# Recognizing a mixed surface on endoribonuclease YbeY

This site on endoribonuclease YbeY from Nitrospirota posed a problem of mixed chemistry. Aliphatic side chains on helices lay beside polar loops and basic residues, so a binder had to cover hydrocarbon without stranding charges or hydrogen-bonding groups. All structures and effects on binding described here were computed, and none was measured.

Target sequence: MKVLIQNRQKPTKLNLQKIKRDSAALLRLLGLKDAELSLLLVDDGRMKELNHKYRGIDRATDVLSFPQIQNKIQDTRFRIQDKKNRASCIVHRASLASLVLGDVVINLQAVKRQAPEHGLSFNEELRWLLVHGVLHLIGYDHERSKYAERKMRSKEKELRGYLGRSKN

Starting design, a 72-residue helical minibinder: SYEELLFVIANQPPEVQELFLQNLKKLGVSDSDIEILRKLFKEFTDNAKDPEKQDQILQKIVKKIEEIAKKL

The predicted pose of the binder on its target:
């Protein structure tokens, strides 16, 4: 897996290594261990520009996701040796081409404001937005139906719970 | 899980779905099974406004993959 982080803000000090580790752990939990994720960390000003340009909304938000999934075919010779896990094996082998998932953009000034409102630390809020952004990137949605909302919220709780337990 | 990976692939453009299908063919999956999967992925894409229907279609994809795996 490949997690590319661009820090395009100055006001917030960050542990970029922890953010990278959390992102990598998240991709493994989703079965996306061979995927590429781009993470862009911004302030309110930059987020307002992006939200205006891509959504036509003239205000900052907390997270944006830009899907750009690409798949490259790799020539792999493959023998299935574990009959119990054959379905998992063929799906993972057929998906071994590098998946570029796209970009998640996180507004760190929004993280600072929202964390106390939620009773969370800065890192807990940031992790929540990371999970939320990645789930949107791969096709989860919370706006189209109550079914989709429940599905996404349930998955968020699961992933946040696991990542919370991975406190170094 | 591979079900979540199938969900990711099903949410991709047809060009990416086709790359996945070609990789399955390289693993020995028959042309008739590939065509069934192609139709299921298209049905998934065509129901983008109905997430509950999409999940039903995803389960058909999962079940078809399990059937294919038994043949290999």
């Amino acid at each position: 897996m490949k997690v590319l982080i661009q820090n395009r803000q100055k006001p917030t000090k960050l542990n970029l290594q922890k953010i990278k580790r959390d992102s990598a752990a998240l991709l493994r939990l989703l079965g996306l261990k061979d995927a590429e994720l781009s993470l862009l960390l911004v302030d309110d000003g930059r987020m307002k520009e992006l939200n205006h340009k891509y959504r036509g909304i003239d205000r900052a938000t907390d997270v944006l996701s830009f899907p750009q999934i690409q798949n490259k075919i790799q020539d792999t010779r493959f023998r299935i040796q574990d009959k119990k896990n054959r379905a998992s094996c063929i799906v993972h082998r057929a998906s071994l081409a590098s998946l570029v998932l796209g970009d998640v953009v996180i507004n760190l000034q929004a993280v600072k404001r929202q964390a106390p409102e939620h009773g969370l630390s800065f890192n807990e809020e940031l992790r929540w937005l990371l999970v939320h952004g990645v789930l949107h990137l791969i096709g989860y949605d919370h706006e189209r139906s109550k079914y989709a909302e429940r599905k996404m919220r349930s998955k968020e709780k699961e992933l946040r719970g696991y990542l919370g337990r991975s406190k170094n | 899980s591979y079900e979540e990976l199938l969900f990711v692939i099903a949410n991709q453009p047809p060009e990416v779905q086709e790359l996945f299908l070609q990789n399955l063919k390289k693993l020995g999956v028959s042309d008739s099974d590939i065509e069934i999967l192609r139709k299921l992925f298209k049905e998934f894409t065509d129901n983008a406004k109905d997430p509950e229907k999409q999940d039903q279609i995803l389960q058909k994809i999962v079940k078809k993959i399990e059937e294919i795996a038994k043949k290999l």

Each mutant was made from the reference, meaning the best design so far, and compared with it. Substitutions were always in the binder.

## 1. Position 52

Arginine in place of Glu52 left predicted binding about the same, and the reference stood. Both side chains lay against the target's Tyr147. The arginine also came near the target's like-charged Arg150, apparently at little net cost.

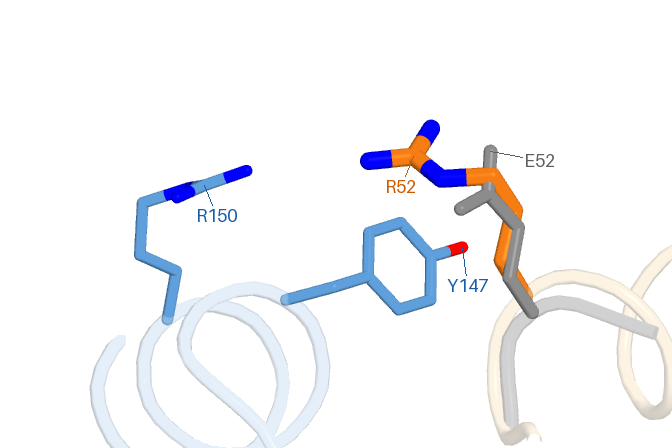
Arginine in place of Glu52 near Tyr147 and Arg150, with the old side chain gray, the new one orange and target residues blue. The close-ups each come from a single predicted structure, whose polar contacts are dashed; only those that persist from model to model count as bonds in the text.

## 2. Positions 4, 7, 8 and 27

This mutant carried aspartate in place of Glu4, tyrosines in place of Phe7 and Val8, and asparagine in place of Leu27. It was favored by the calculation and became the reference.

In the first helix, Asp4 kept the salt bridge to the target's Lys155 and added contact with Leu30. Tyr7 still rested on the target's Gly139 and Tyr140, but also reached Lys151 and hydrogen-bonded to the Gly139 backbone. Where Val8 had touched the target's Leu32 and Ile138, Tyr8 met Leu99, Leu101 and Ile138 and hydrogen-bonded to Asn71. In the second helix, Asn27 exchanged leucine's packing on the target's Ile90, Arg93 and Ala94 for a hydrogen bond to the Thr76 backbone. Pairing these polar groups plausibly helped, although no single substitution could be credited.

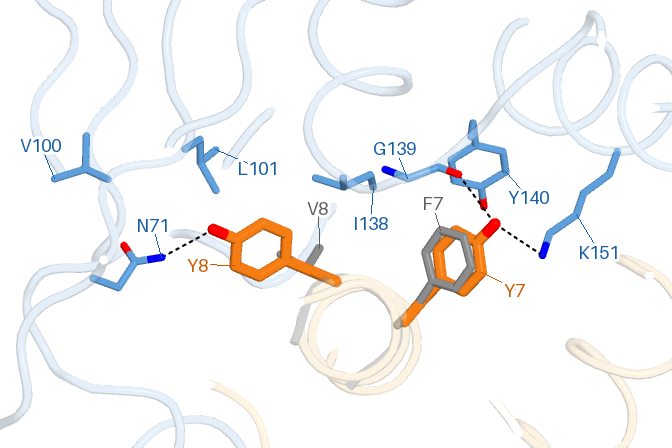
Tyrosines in place of Phe7 and Val8, with target residues including Asn71, Leu101, Ile138, Gly139 and Tyr140.

## 3. Positions 6, 11, 20 and 23

With phenylalanines in place of Leu6 and Asn23, leucine in place of Asn11 and tyrosine in place of Phe20, the mutant was a far poorer predicted binder and was discarded. It could not be placed reliably on the target. In the reference, Asn11 and Asn23 had hydrogen-bonded to the target's backbone at Ile138 and Ala94, respectively, while Leu6 and Phe20 both touched its Val91. Removing two amides while enlarging side chains at a close-fitting surface may have been too disruptive.

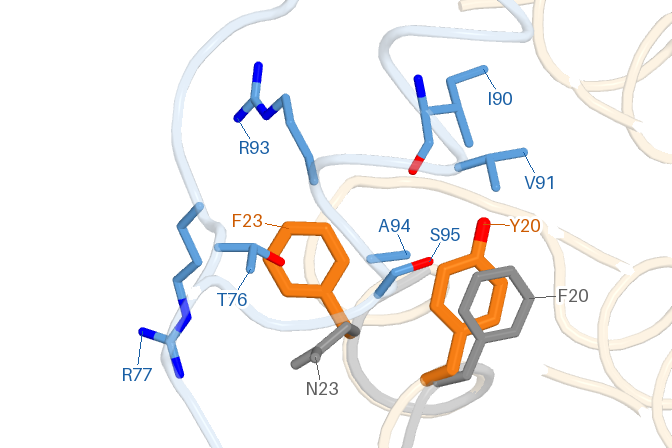
Phenylalanine in place of Asn23 and tyrosine in place of Phe20, laid onto the earlier pose near the target's Thr76, Val91, Ala94 and Ser95.

## 4. Positions 20 and 69

Histidine in place of Phe20, together with tryptophan in place of Ala69, was predicted to diminish binding, and neither was kept. Phe20 had covered the target's Val91, Ala94 and Ser95, whereas the smaller, more polar histidine touched only Ser95. In the fourth helix, Trp69 spread from the target's Arg86 and Ala87 onto Asn85 and Ile90 but lost a backbone hydrogen bond to Arg86. Either loss could have outweighed the added contact.

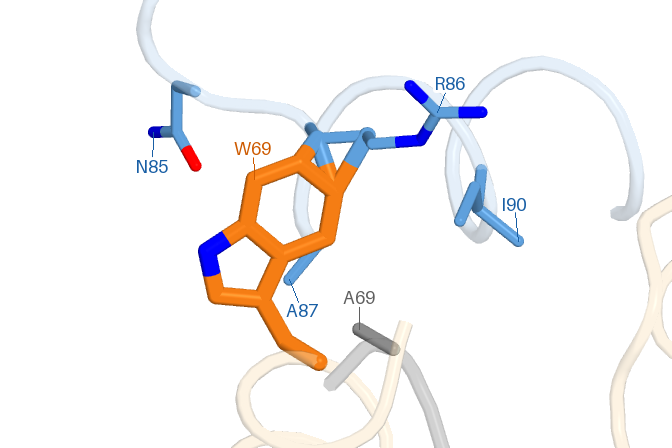
Tryptophan in place of Ala69, beside the target's Asn85, Arg86, Ala87 and Ile90.

## 5. Position 2

Tryptophan in place of Tyr2 gave a better predicted binder, which became the reference. Both rings lay on the target's Ala87, Ser88 and Val91, and the broader indole presumably covered these small side chains more fully. The gain came even though the binder's Leu6 drew away from the target's Val91, and its Tyr8 lost the hydrogen bond to Asn71.

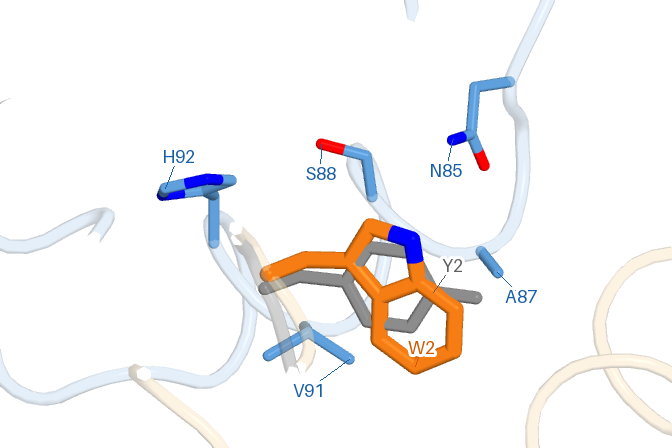
Tryptophan in place of Tyr2, with target residues including Ala87, Ser88 and Val91.

## 6. Positions 19 and 72

Lysine in place of Leu19 and methionine in place of Leu72 made a mutant that was superior by the score, and both were carried forward. Lys19 gave up the target's Leu96 but stayed against Ile73 and formed a salt bridge with Asp75. Lysine's hydrocarbon stem and charged tip suit such a mixed loop. At the C terminus, Leu72 had only grazed the target's Arg86 and Ile90, whereas Met72 settled on Ile80 and Ile90. The binder's Tyr8 also regained its hydrogen bond. The individual contributions were not resolved.

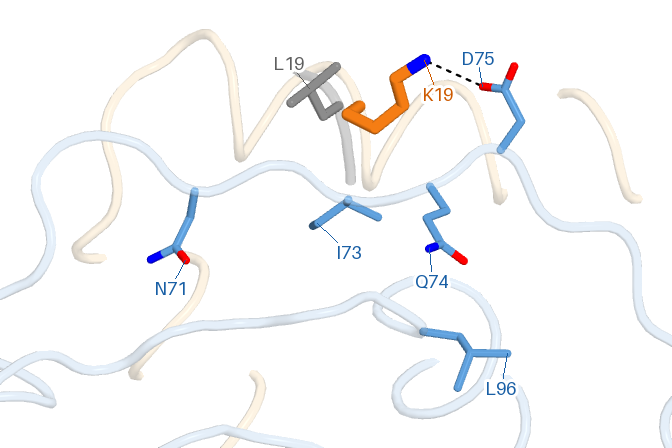
Lysine in place of Leu19, with target residues including Ile73, Asp75 and Leu96.

## 7. Positions 27 and 65

The calculation disfavored tyrosine in place of Asn27 combined with valine in place of Ile65, so the reference stood. Asn27 had by now engaged the target's Arg77 and hydrogen-bonded to the backbone of Thr76 and Phe78. Tyr27 touched only Arg93, and the binder's Asn23 lost its own bond to Thr76. Val65 kept the target's Ala87 and added Ile90, making the loss of loop contacts the likelier cause.

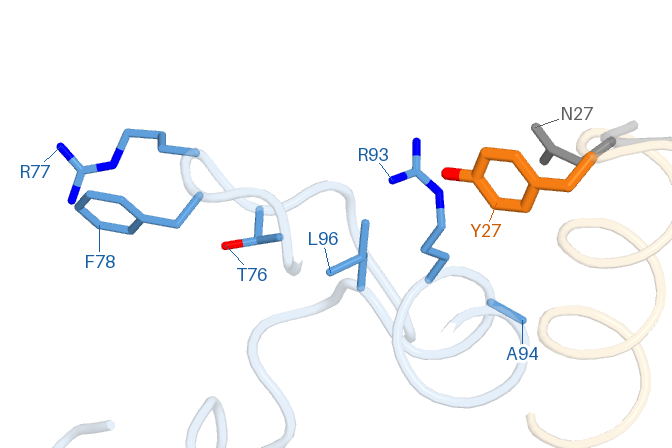
Tyrosine in place of Asn27, with target residues including Thr76, Arg77, Phe78 and Arg93.

## 8. Positions 8, 26, 55 and 70

Alanine in place of Tyr8, arginine in place of Lys26, leucine in place of Asp55 and aspartate in place of Lys70 were together predicted to bind far worse, and were dropped. No dependable binding mode emerged. Alanine could hardly replace the Tyr8 ring, and leucine could supply neither Asp55's hydrogen bond to the target's Tyr147 nor its salt bridge to Lys151. Lys26 had paired with the target's Asp75, while Lys70 had only brushed Arg86. Blame could not be assigned to one change.

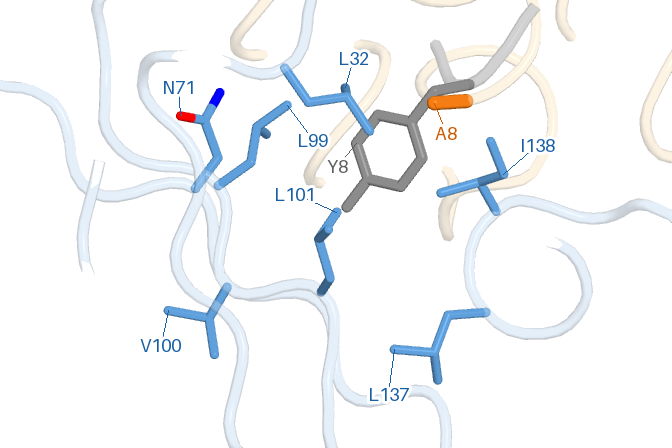
Alanine in place of Tyr8, with target residues including Asn71, Leu99, Leu101 and Ile138.

## 9. Position 8

Tryptophan in place of Tyr8 was inferior by the score and was not retained. The indole still met the target's Leu99, Leu101 and Ile138, but it touched Asn71 without hydrogen-bonding to it. Tyrosine's shape and hydroxyl seemed to suit this polar-rimmed patch better than extra bulk did.

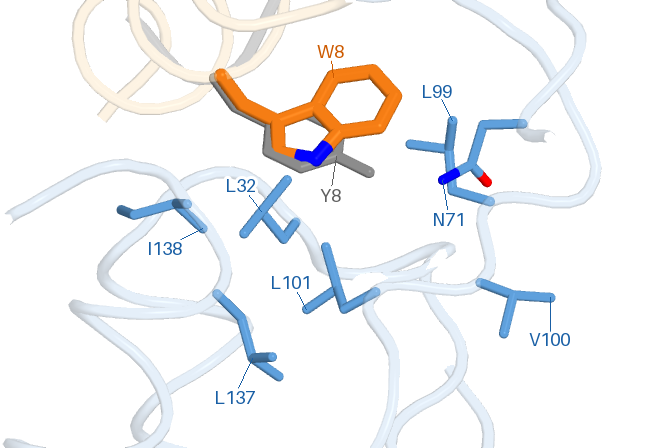
Tryptophan in place of Tyr8, with target residues including Asn71, Leu99, Leu101 and Ile138.

## 10. Position 4

Asparagine in place of Asp4 was predicted to diminish binding greatly, and aspartate stayed. The amide, nearly the same size as the carboxylate, preserved contact with the target's Leu30 but lost the salt bridge to Lys155. Since glutamate had also formed that bridge, negative charge appeared to be the important property.

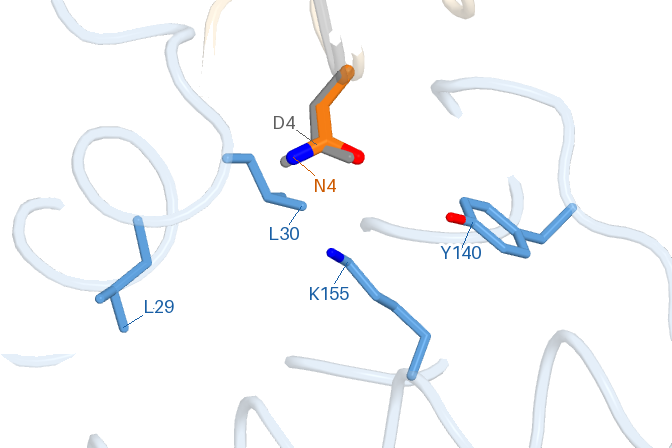
Asparagine in place of Asp4, with target residues including Leu30 and Lys155.

## 11. Positions 5, 7, 8 and 16

This mutant had glutamine in place of Leu5, valines in place of Tyr7 and Tyr8, and glutamate in place of Val16. It was strongly disfavored by the calculation and set aside, its position on the target uncertain. Leu5 had rested on the target's Val91, His92 and Ser95, and Val16 on Asn71 and Ile73. Both became polar just as two rings and their hydrogen bonds disappeared. The starting design had accommodated Val8, so the combination was probably responsible.

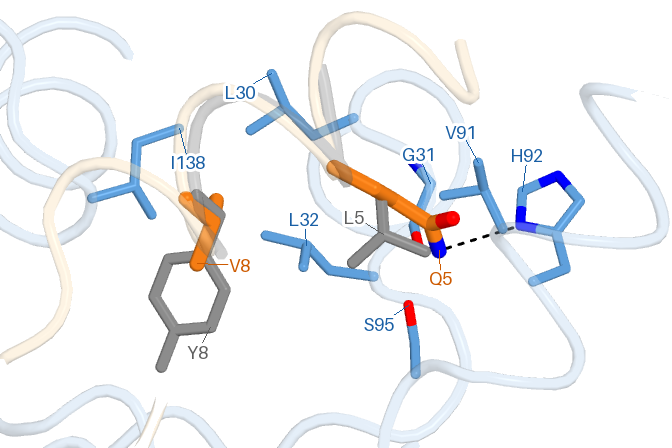
Glutamine in place of Leu5 and valine in place of Tyr8, with target residues including Leu32, Val91, His92, Ser95 and Ile138.

## 12. Positions 6, 7, 20 and 24

Proline in place of Leu6, asparagine in place of Tyr7, leucine in place of Phe20 and tyrosine in place of Leu24 yielded a much poorer predicted binder, which was not kept. The modelled complex was too uncertain to interpret. Leu6 had scarcely met the target, but proline may have distorted the first helix. The mutant also lacked the rings that had covered the target's Tyr140 and Val91 from positions 7 and 20, and Tyr24 added bulk where leucine had touched Ala94.

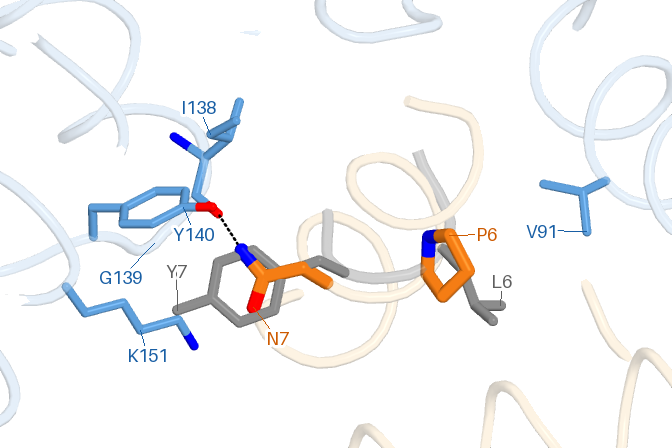
Asparagine in place of Tyr7 and proline in place of Leu6, near the target's Val91, Ile138, Gly139, Tyr140 and Lys151.

## 13. Positions 8 and 65

With phenylalanine in place of Tyr8 and histidine in place of Ile65, the design was predicted to bind worse, and the reference was unchanged. Phe8 kept tyrosine's nonpolar partners and added the target's Leu32, but had no hydroxyl for Asn71. His65 lost the target's Ala87 and found no steady partner. The binder also shifted, taking its Trp2 off the target's Ala87, Ser88 and Val91. Either substitution might have caused the movement.

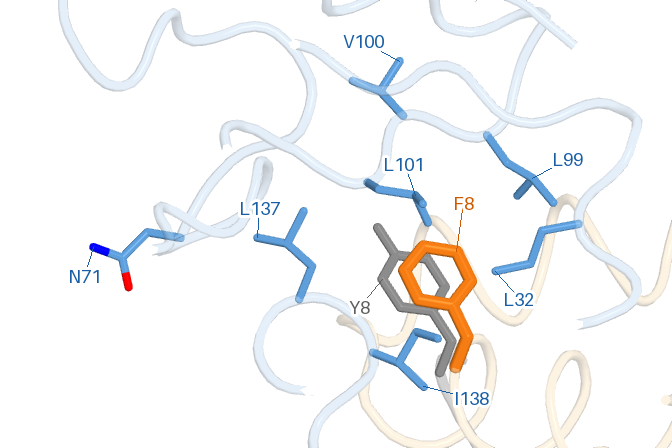
Phenylalanine in place of Tyr8, with target residues including Leu32, Asn71, Leu99, Leu101 and Ile138.

## 14. Position 5

Methionine in place of Leu5 was disfavored by the calculation, and leucine remained. Met5 kept the target's Val91, His92 and Ser95 and also reached Leu32, so local contacts did not explain the result. Farther away, the binder's Asn23 and Asn27 both lost hydrogen bonds to the target's Thr76 backbone, which may have outweighed gains elsewhere.

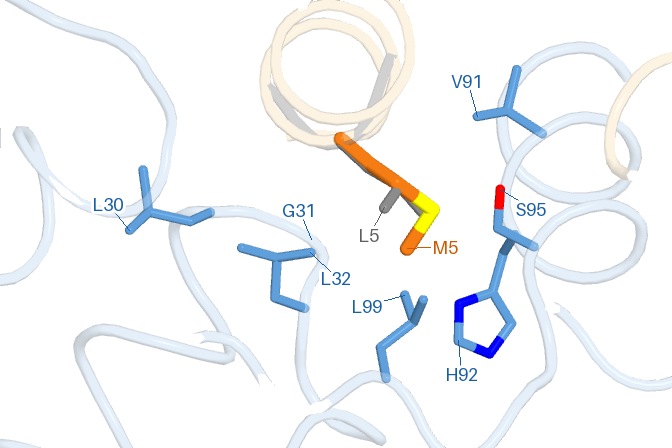
Methionine in place of Leu5, with target residues including Leu32, Val91, His92 and Ser95.

## 15. Position 52

Aspartate in place of Glu52 gave a poorer predicted binder and was not adopted. It still touched the target's Tyr147, and the contacts offered no clear explanation. Because arginine had been tolerated earlier, length or helix propensity may have mattered more than charge.

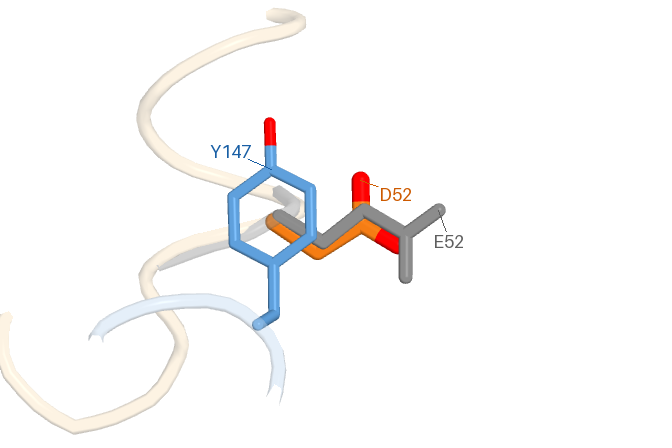
Aspartate in place of Glu52, beside the target's Tyr147.

## 16. Position 5

Lysine in place of Leu5 scored about level with the reference, which was retained. Lys5 kept contact with the target's Val91 and His92, added Gly31 and Leu32, hydrogen-bonded to Ser95 and made a backbone hydrogen bond with Leu30. These gains perhaps only offset the cost of partly burying a charge.

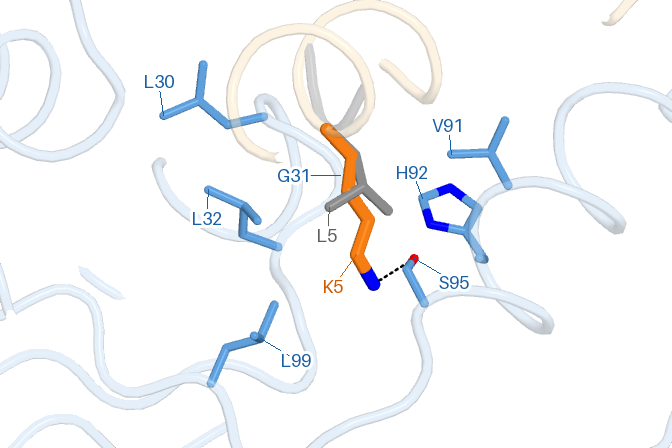
Lysine in place of Leu5, with target residues including Leu30, Gly31, Leu32, Val91, His92 and Ser95.

## What the target favored

The best design overall was mutant 6, which carried Trp2, Asp4, Tyr7, Tyr8, Lys19, Asn27 and Met72. It was a far better predicted binder than the starting design, and its interface was modelled with confidence.

Final sequence: SWEDLLYYIANQPPEVQEKFLQNLKKNGVSDSDIEILRKLFKEFTDNAKDPEKQDQILQKIVKKIEEIAKKM

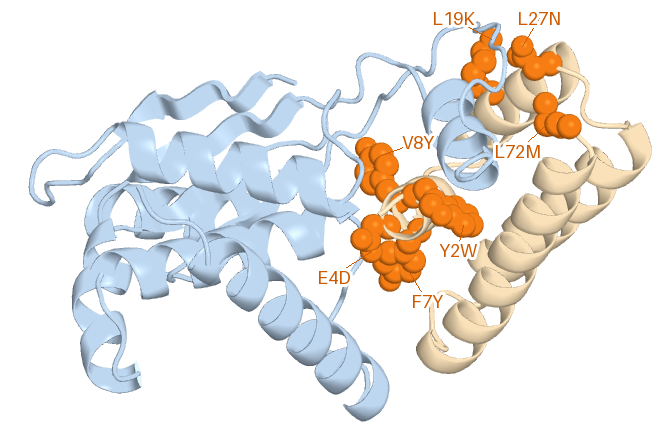
The final complex, with the target pale blue, the binder pale orange and side chains that differ from the start as orange spheres.

The clearest preferences in the predictions came from single substitutions in the binder's first helix. They favored an acid at position 4 facing the target's Lys155, tryptophan at 2 over its Ala87, Ser88 and Val91, and tyrosine at 8 between its Asn71 and the Leu99, Leu101 and Ile138 patch. Leucine or lysine served at position 5, and glutamate or arginine at 52.

Grouped substitutions gave less certain support to tyrosine at 7 beside the target's Gly139, phenylalanine at 20 over its Val91 and Ala94, and methionine at 72 against its Ile80 and Ile90. They also pointed to asparagines at 11, 23 and 27 for the target's backbone, lysine at 19 for its Asp75, and aspartate at 55 for its Tyr147 and Lys151.

The predictions argued against neutralizing position 4, or placing tryptophan at 8, methionine at 5 or aspartate at 52. They also disfavored combinations that stripped away interface rings or replaced hydrogen-bonding amides with bulky side chains. Extra contact alone was not reliably rewarded, and the favored designs joined nonpolar coverage to well-paired polar groups.